Nanobody design against a DjlA domain protein

The target is a co-chaperone DjlA N-terminal domain-containing protein from Hyphomicrobiales.

Target sequence: MLDRFLSLITDLTEGPQEAFGDDDYRLAAAALLVHVMAVDGRVSDTERARIEAVLASGFALSAADTGRLIERAIDAEASADSWTSFADLLAKRLDEDGRRRIVDMMWSVVLADGAAAELEEAVVERAAALMGVEAPRR

Starting nanobody, numbered sequentially along the chain: EVQLVESGGGLVQAGGSLRLSCAASGSLSNIIIMGWYRQAPGKQRVVVASIFDVGLPDYSNSVKGRFTISRDNAKNTVYLQMNSLKPEDTAVYYCWLYKWGGKQYWGQGTQVTVSS

Every structure and outcome described here is a computational prediction, not a measurement.

Trial 1 makes the mutations p.Asp53Ser and p.Val54Thr in CDR2 of the starting nanobody, our initial baseline. Predicted binding is greatly reduced. Beforehand, binder Val54 rests against target Ala53, while binder Asp53 has no consistent partner. The variant cannot be placed reliably on the target, so its contacts offer no explanation, and the baseline stays.

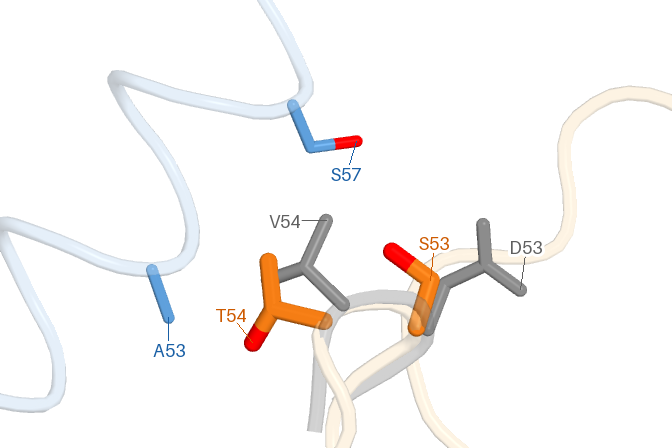
Mutations p.Asp53Ser and p.Val54Thr are overlaid on the baseline pose near target Ala53 and Ser57, with old side chains gray, new ones orange and target residues blue. Throughout, dashed lines are the polar contacts of just the one model drawn; the text counts only contacts that most of the models share.

Trial 2 introduces p.Trp100Tyr and p.Gly101Lys in CDR3, and the variant ranks far lower. In the baseline, binder Trp100 lies against target Val54, Ser57, Gly58, Arg101, Asp104 and Met105, and the backbone of binder Gly101 hydrogen bonds to target Asp104. No dependable complex emerges after the change. Tyrosine may cover this helical patch less fully, or lysine may hinder a turn that glycine makes easily.

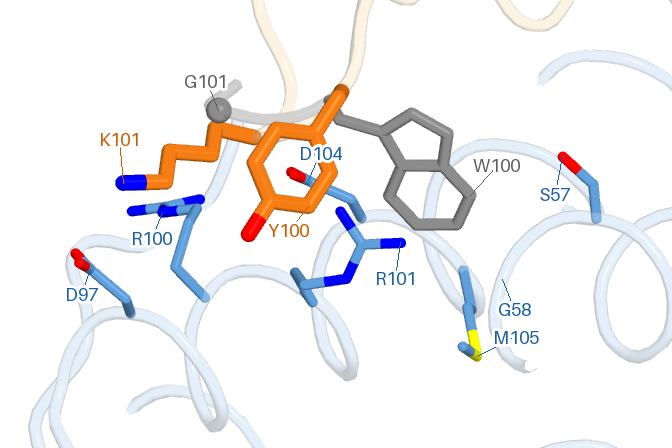
Mutations p.Trp100Tyr and p.Gly101Lys are overlaid on the baseline pose near target Arg101, Asp104 and Met105.

Trial 3 combines p.Leu28Ile, p.Val54Thr and p.Lys103Leu. Predicted binding is greatly improved, and all three enter the baseline. Binder residue 28, in CDR1, has no lasting contact in either form, and binder Thr54 keeps the packing against target Ala53. Binder Leu103 leans on target Arg137, whereas the lysine had no regular partner. Removing a positive charge near arginine plausibly lets CDR3 settle closer, although no mutation can be credited alone.

Neighboring contacts shift too. Binder Gly102 and Gln104 now form backbone-to-backbone hydrogen bonds with target Arg137, replacing an earlier bond from Gln104. Binder Asp53 gains a hydrogen bond to target Ser57, while binder Tyr98 and Trp100 give up packing against target Ser108 and Ser57, respectively.

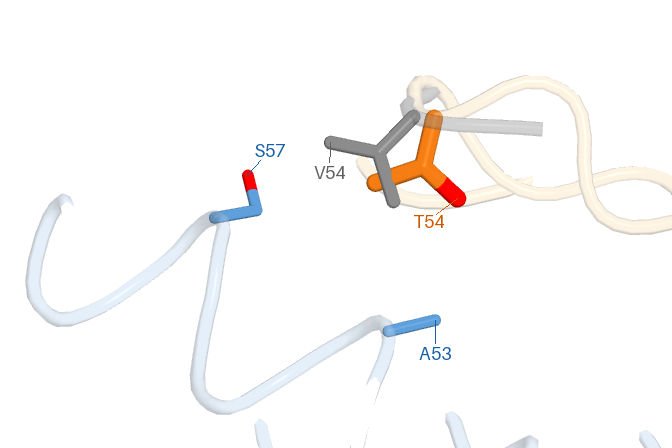
Mutation p.Val54Thr is shown with target Ala53 and Ser57.

Trial 4 tests p.Asp53Asn and p.Leu103Met, which leave predicted binding essentially unchanged. Binder Asn53 still hydrogen bonds to target Ser57, suggesting that this contact needs no charge. Binder Met103, nonpolar like leucine, keeps the contact with target Arg137. Neither mutation is carried forward.

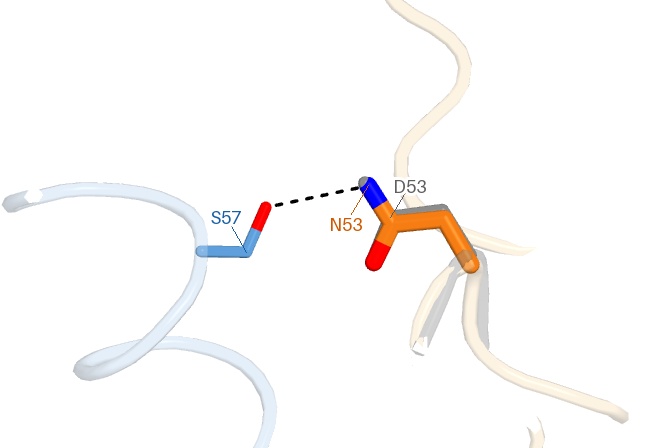
Mutation p.Asp53Asn is shown beside target Ser57.

In trial 5, p.Ser50Gly and p.Asp53Arg are together strongly disfavored by the calculation. Binder Ser50 only grazes target Ala112 in the baseline, and binder Asp53 bonds to target Ser57. The variant has no trustworthy placement. Arginine may be too long for a site that accepts aspartate and asparagine, or glycine may loosen the strand leading into CDR2.

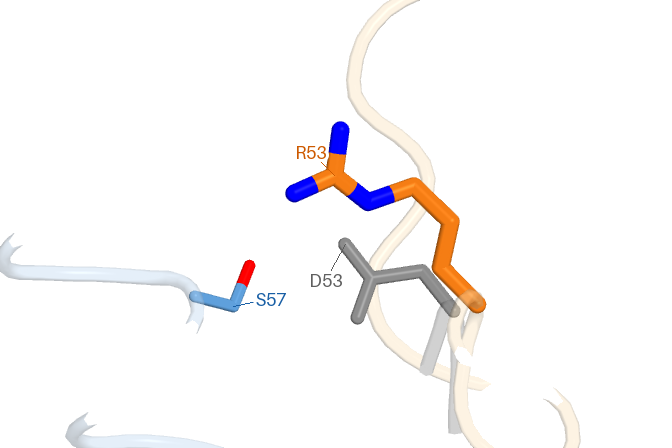
Mutation p.Asp53Arg is overlaid on the baseline pose beside target Ser57.

Trial 6 applies p.Gly101Gln, p.Leu103Gln and p.Gln104Glu, giving a much poorer predicted binder. Binder Gln101 keeps the backbone bond to target Asp104 and adds contacts with target Asp97 and Arg100. However, binder Gln103 leaves target Arg137 and merely brushes target Pro136. Binder Glu104 lies against target Leu111 and Arg137 without the former backbone pairing, and binder Gly102 loses its bonds to target Asp104 and Arg137. The added contacts apparently cannot compensate for the lost backbone hydrogen bonds.

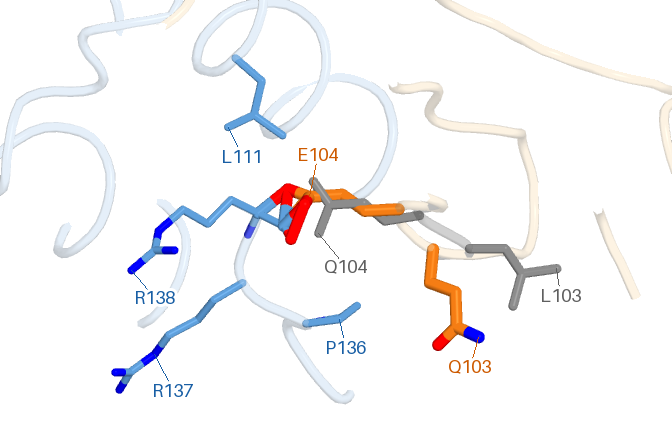
Mutations p.Leu103Gln and p.Gln104Glu are shown with target Leu111, Pro136 and Arg137.

Trial 7 pairs p.Phe52Leu with p.Tyr98Asn, and predicted binding is sharply reduced. In the baseline, binder Phe52 contacts target Arg50, Ala53 and Ala112. Binder Tyr98 hydrogen bonds to target Asp104 and nestles against target Trp107, Leu111 and Pro136. The variant finds no convincing position, perhaps because the smaller side chains cannot fill the space left by two aromatic rings.

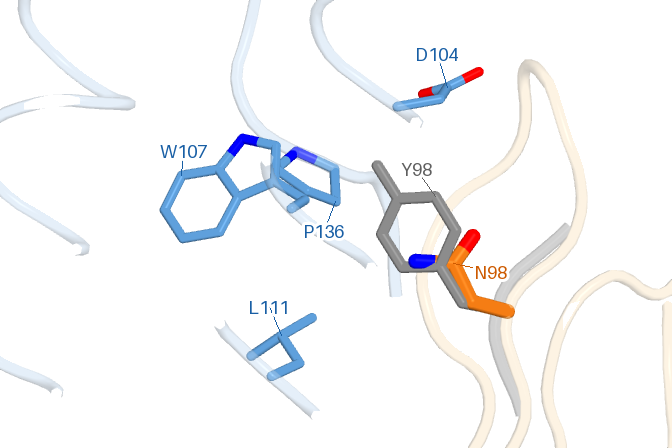
Mutation p.Tyr98Asn is overlaid on the baseline pose among target Asp104, Trp107, Leu111 and Pro136.

Trial 8 brings in p.Asp58Trp and p.Leu103Tyr. The pair is predicted to be very harmful. Binder residue 58 trades its salt bridge with target Arg50 for packing against target Asp113, while binder Tyr103 stays against target Arg137. Binder Val47 and Ser50 gain contacts with target Asp113 and Ala112, respectively, but binder Ile32 parts from target Asp104. Losing the charge pair is a likely cost, though it is not tested alone.

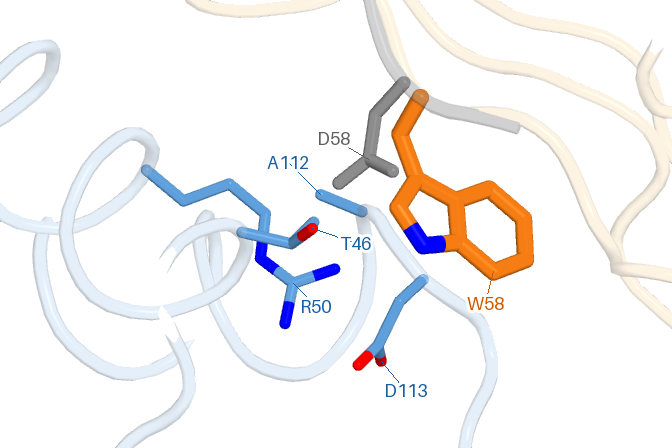
Mutation p.Asp58Trp is shown with target Arg50, Ala112 and Asp113.

Trial 9, with p.Asp58Glu and p.Gly101Lys, ranks far below the baseline. The original binder residues supply the salt bridge to target Arg50 and a backbone bond to target Asp104, and the new complex is too uncertain to read. Glutamate preserves the charge but may reach too far. Lysine at binder position 101 also appears in trial 2, which casts suspicion on it without isolating its effect.

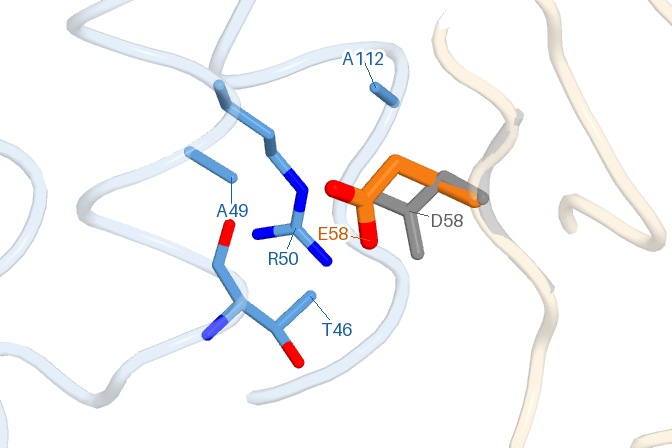
Mutation p.Asp58Glu is overlaid on the baseline pose near target Thr46, Ala49 and Arg50.

Trial 10 makes p.Phe52Tyr and p.Asp53Ser. The result is a better predicted binder and becomes the baseline. Binder Tyr52 retains the contacts with target Arg50 and Ala53, exchanges target Ala112 for target Val54 and Ser108, and hydrogen bonds to the Ser108 backbone. Binder Ser53 only skims target Ser57, losing the hydrogen bond that aspartate made. The tyrosine hydroxyl plausibly anchors the ring well enough to outweigh that loss. Notice that both mutations from trial 1 are now in the baseline, so their effect appears to depend on the surrounding sequence.

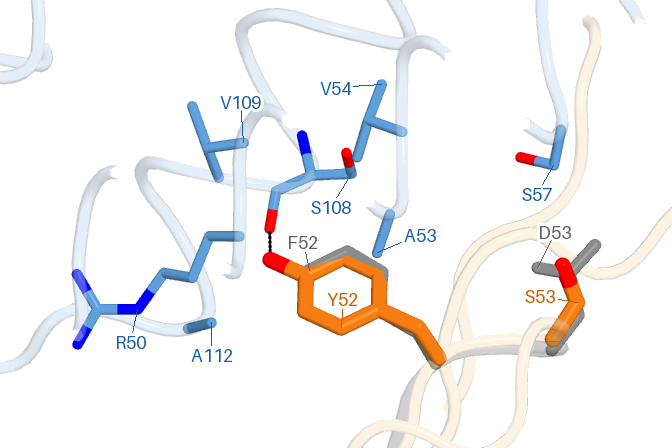
Mutations p.Phe52Tyr and p.Asp53Ser are shown with target Arg50, Ala53, Val54, Ser57 and Ser108.

Trial 11 joins p.Thr54Val to p.Trp100Thr, a combination the calculation strongly disfavors. In the baseline, binder Thr54 meets target Ala53, and binder Trp100 spans target Gly58, Arg101, Asp104 and Met105. The variant has no well-defined binding mode. Since the starting design makes the same Ala53 contact with valine, removing the large indole ring is the likelier cause.

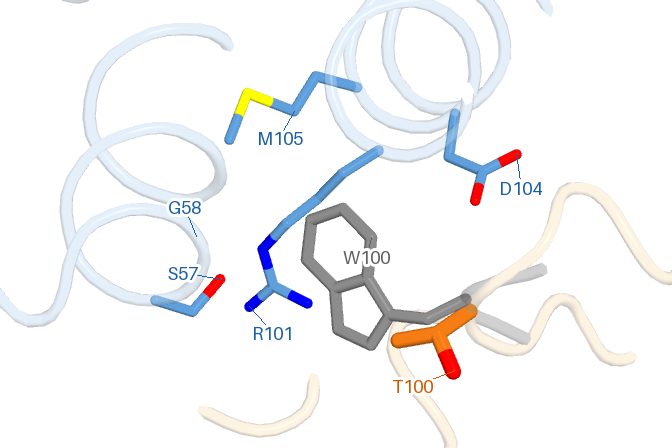
Mutation p.Trp100Thr is overlaid on the baseline pose among target Gly58, Arg101, Asp104 and Met105.

Trial 12 introduces p.Ser50Thr and p.Tyr105Pro, and predicted binding is greatly reduced. Binder Ser50 has only a glancing contact with target Ala112 and binder Tyr105 has no persistent one, so the contacts do not explain why the variant cannot be placed with confidence. Proline, which restricts the backbone and lacks an amide hydrogen, may distort the base of CDR3.

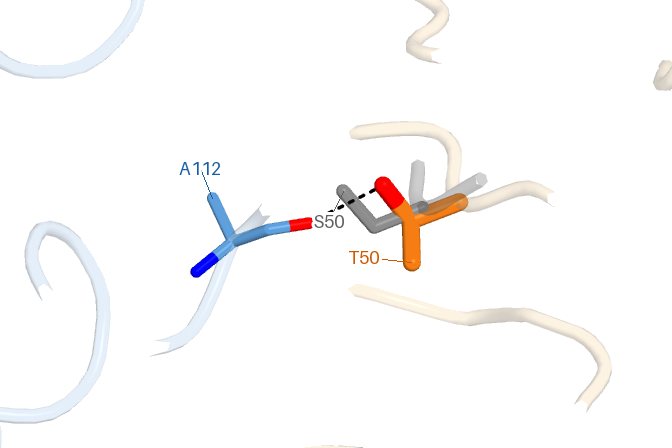
Mutation p.Ser50Thr is shown beside target Ala112.

In trial 13, p.Ile33Val, p.Tyr52Phe and p.Trp100Tyr produce a far poorer predicted binder. Its position on the target is uncertain, but each mutation removes something. Valine trims a light contact with target Ser108 and Ala112, phenylalanine lacks a hydroxyl for the target Ser108 backbone, and tyrosine offers less surface than tryptophan. Substitutions that look conservative can evidently be costly together.

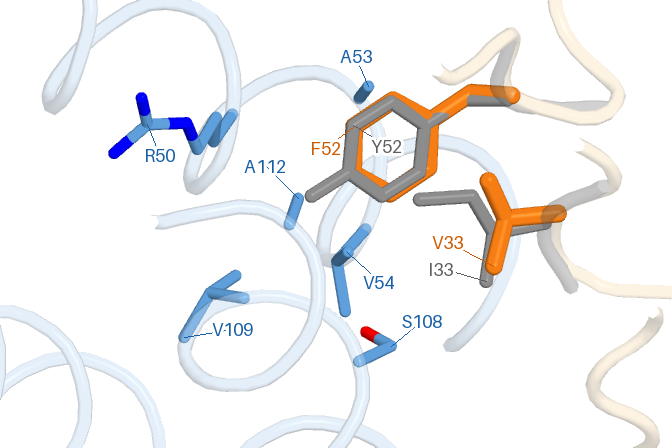
Mutations p.Ile33Val and p.Tyr52Phe are overlaid on the baseline pose near target Arg50, Ser108 and Ala112.

Trial 14 combines p.Trp96Ile, p.Trp100Asp and p.Gly101Gln, and ranks much lower. In the baseline, binder Trp96 covers target Leu111, while binder Trp100 and Gly101 both engage target Asp104. No reliable arrangement is found for the variant. It loses two large rings and would bring a negative charge near target Asp104, either of which could contribute.

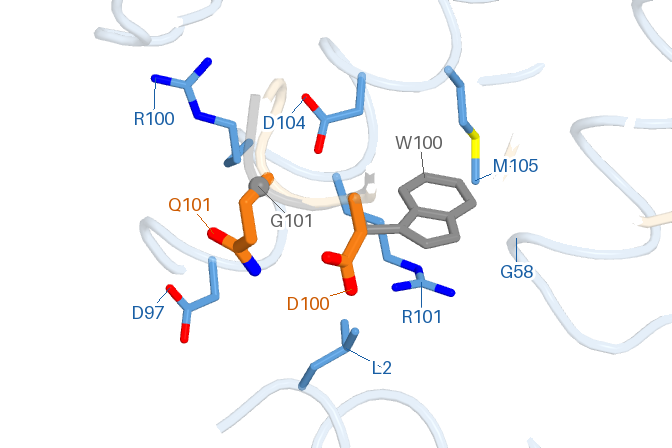
Mutations p.Trp100Asp and p.Gly101Gln are overlaid on the baseline pose near target Arg101, Asp104 and Met105.

Trial 15 applies p.Tyr98His, p.Gly101His and p.Gly102Arg, which together are predicted to be very harmful. All three original binder residues hydrogen bond to target Asp104, and binder Gly102 also pairs with the backbone of target Arg137. The variant yields no credible complex. Bulky replacements for the glycines may disrupt the turn, and histidine may not match the reach of tyrosine.

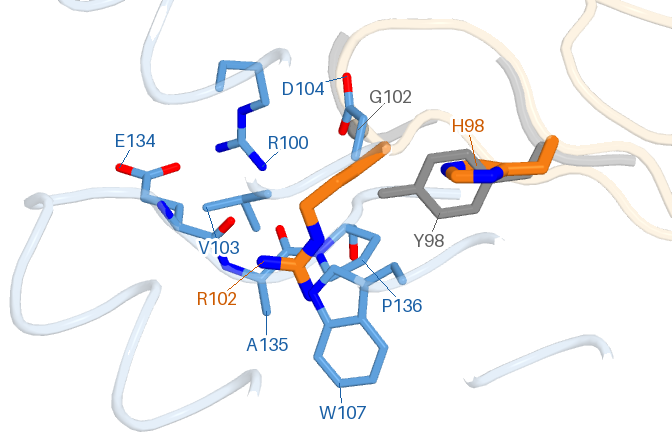
Mutations p.Tyr98His and p.Gly102Arg are overlaid on the baseline pose near target Asp104, Trp107 and Pro136.

The best design overall comes from trial 10 and carries p.Leu28Ile, p.Phe52Tyr, p.Asp53Ser, p.Val54Thr and p.Lys103Leu. It ranks far higher than the start, and its interface is predicted with moderate confidence.

Final sequence: EVQLVESGGGLVQAGGSLRLSCAASGSISNIIIMGWYRQAPGKQRVVVASIYSTGLPDYSNSVKGRFTISRDNAKNTVYLQMNSLKPEDTAVYYCWLYKWGGLQYWGQGTQVTVSS

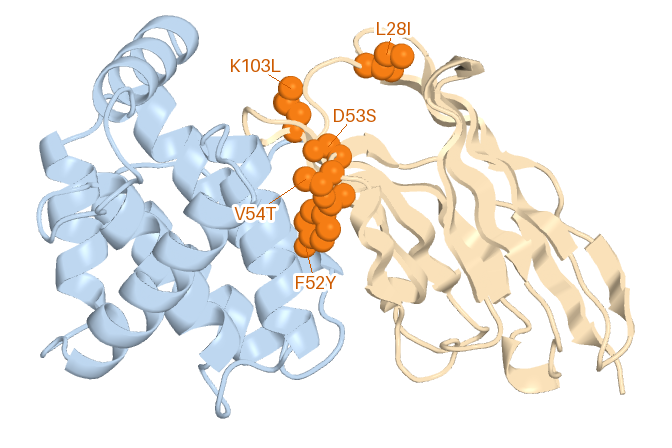
The final complex shows the target in pale blue and the binder in pale orange, with side chains that differ from the start as orange spheres.

Against this target, the predictions favor aromatic side chains laid across the helices. Binder Trp100 covers the patch around target Gly58 and Met105, binder Tyr98 and Trp96 meet target Leu111, and binder Tyr52 combines packing with a hydrogen bond to target Ser108. Binder Ile32, Thr54 and Leu56 add smaller packing contacts.

The favored polar contacts include a short acidic residue at binder position 58 opposite target Arg50, and hydrogen bonds from binder Tyr98 to target Asp104 and from framework Tyr37 to the target Leu111 backbone. Glycines at binder positions 101 and 102, together with binder Gln104, supply backbone bonds to target Asp104 and Arg137. Leucine or methionine suits binder position 103, although its packing on target Arg137 is not a steady feature of the final model, and a small polar residue suits binder position 53.

The calculations disfavor variants that shrink the aromatic residues, replace those glycines or binder Asp58, or put arginine at binder position 53 or proline at 105. Because every trial changes several residues at once, each of these single-position preferences remains an inference.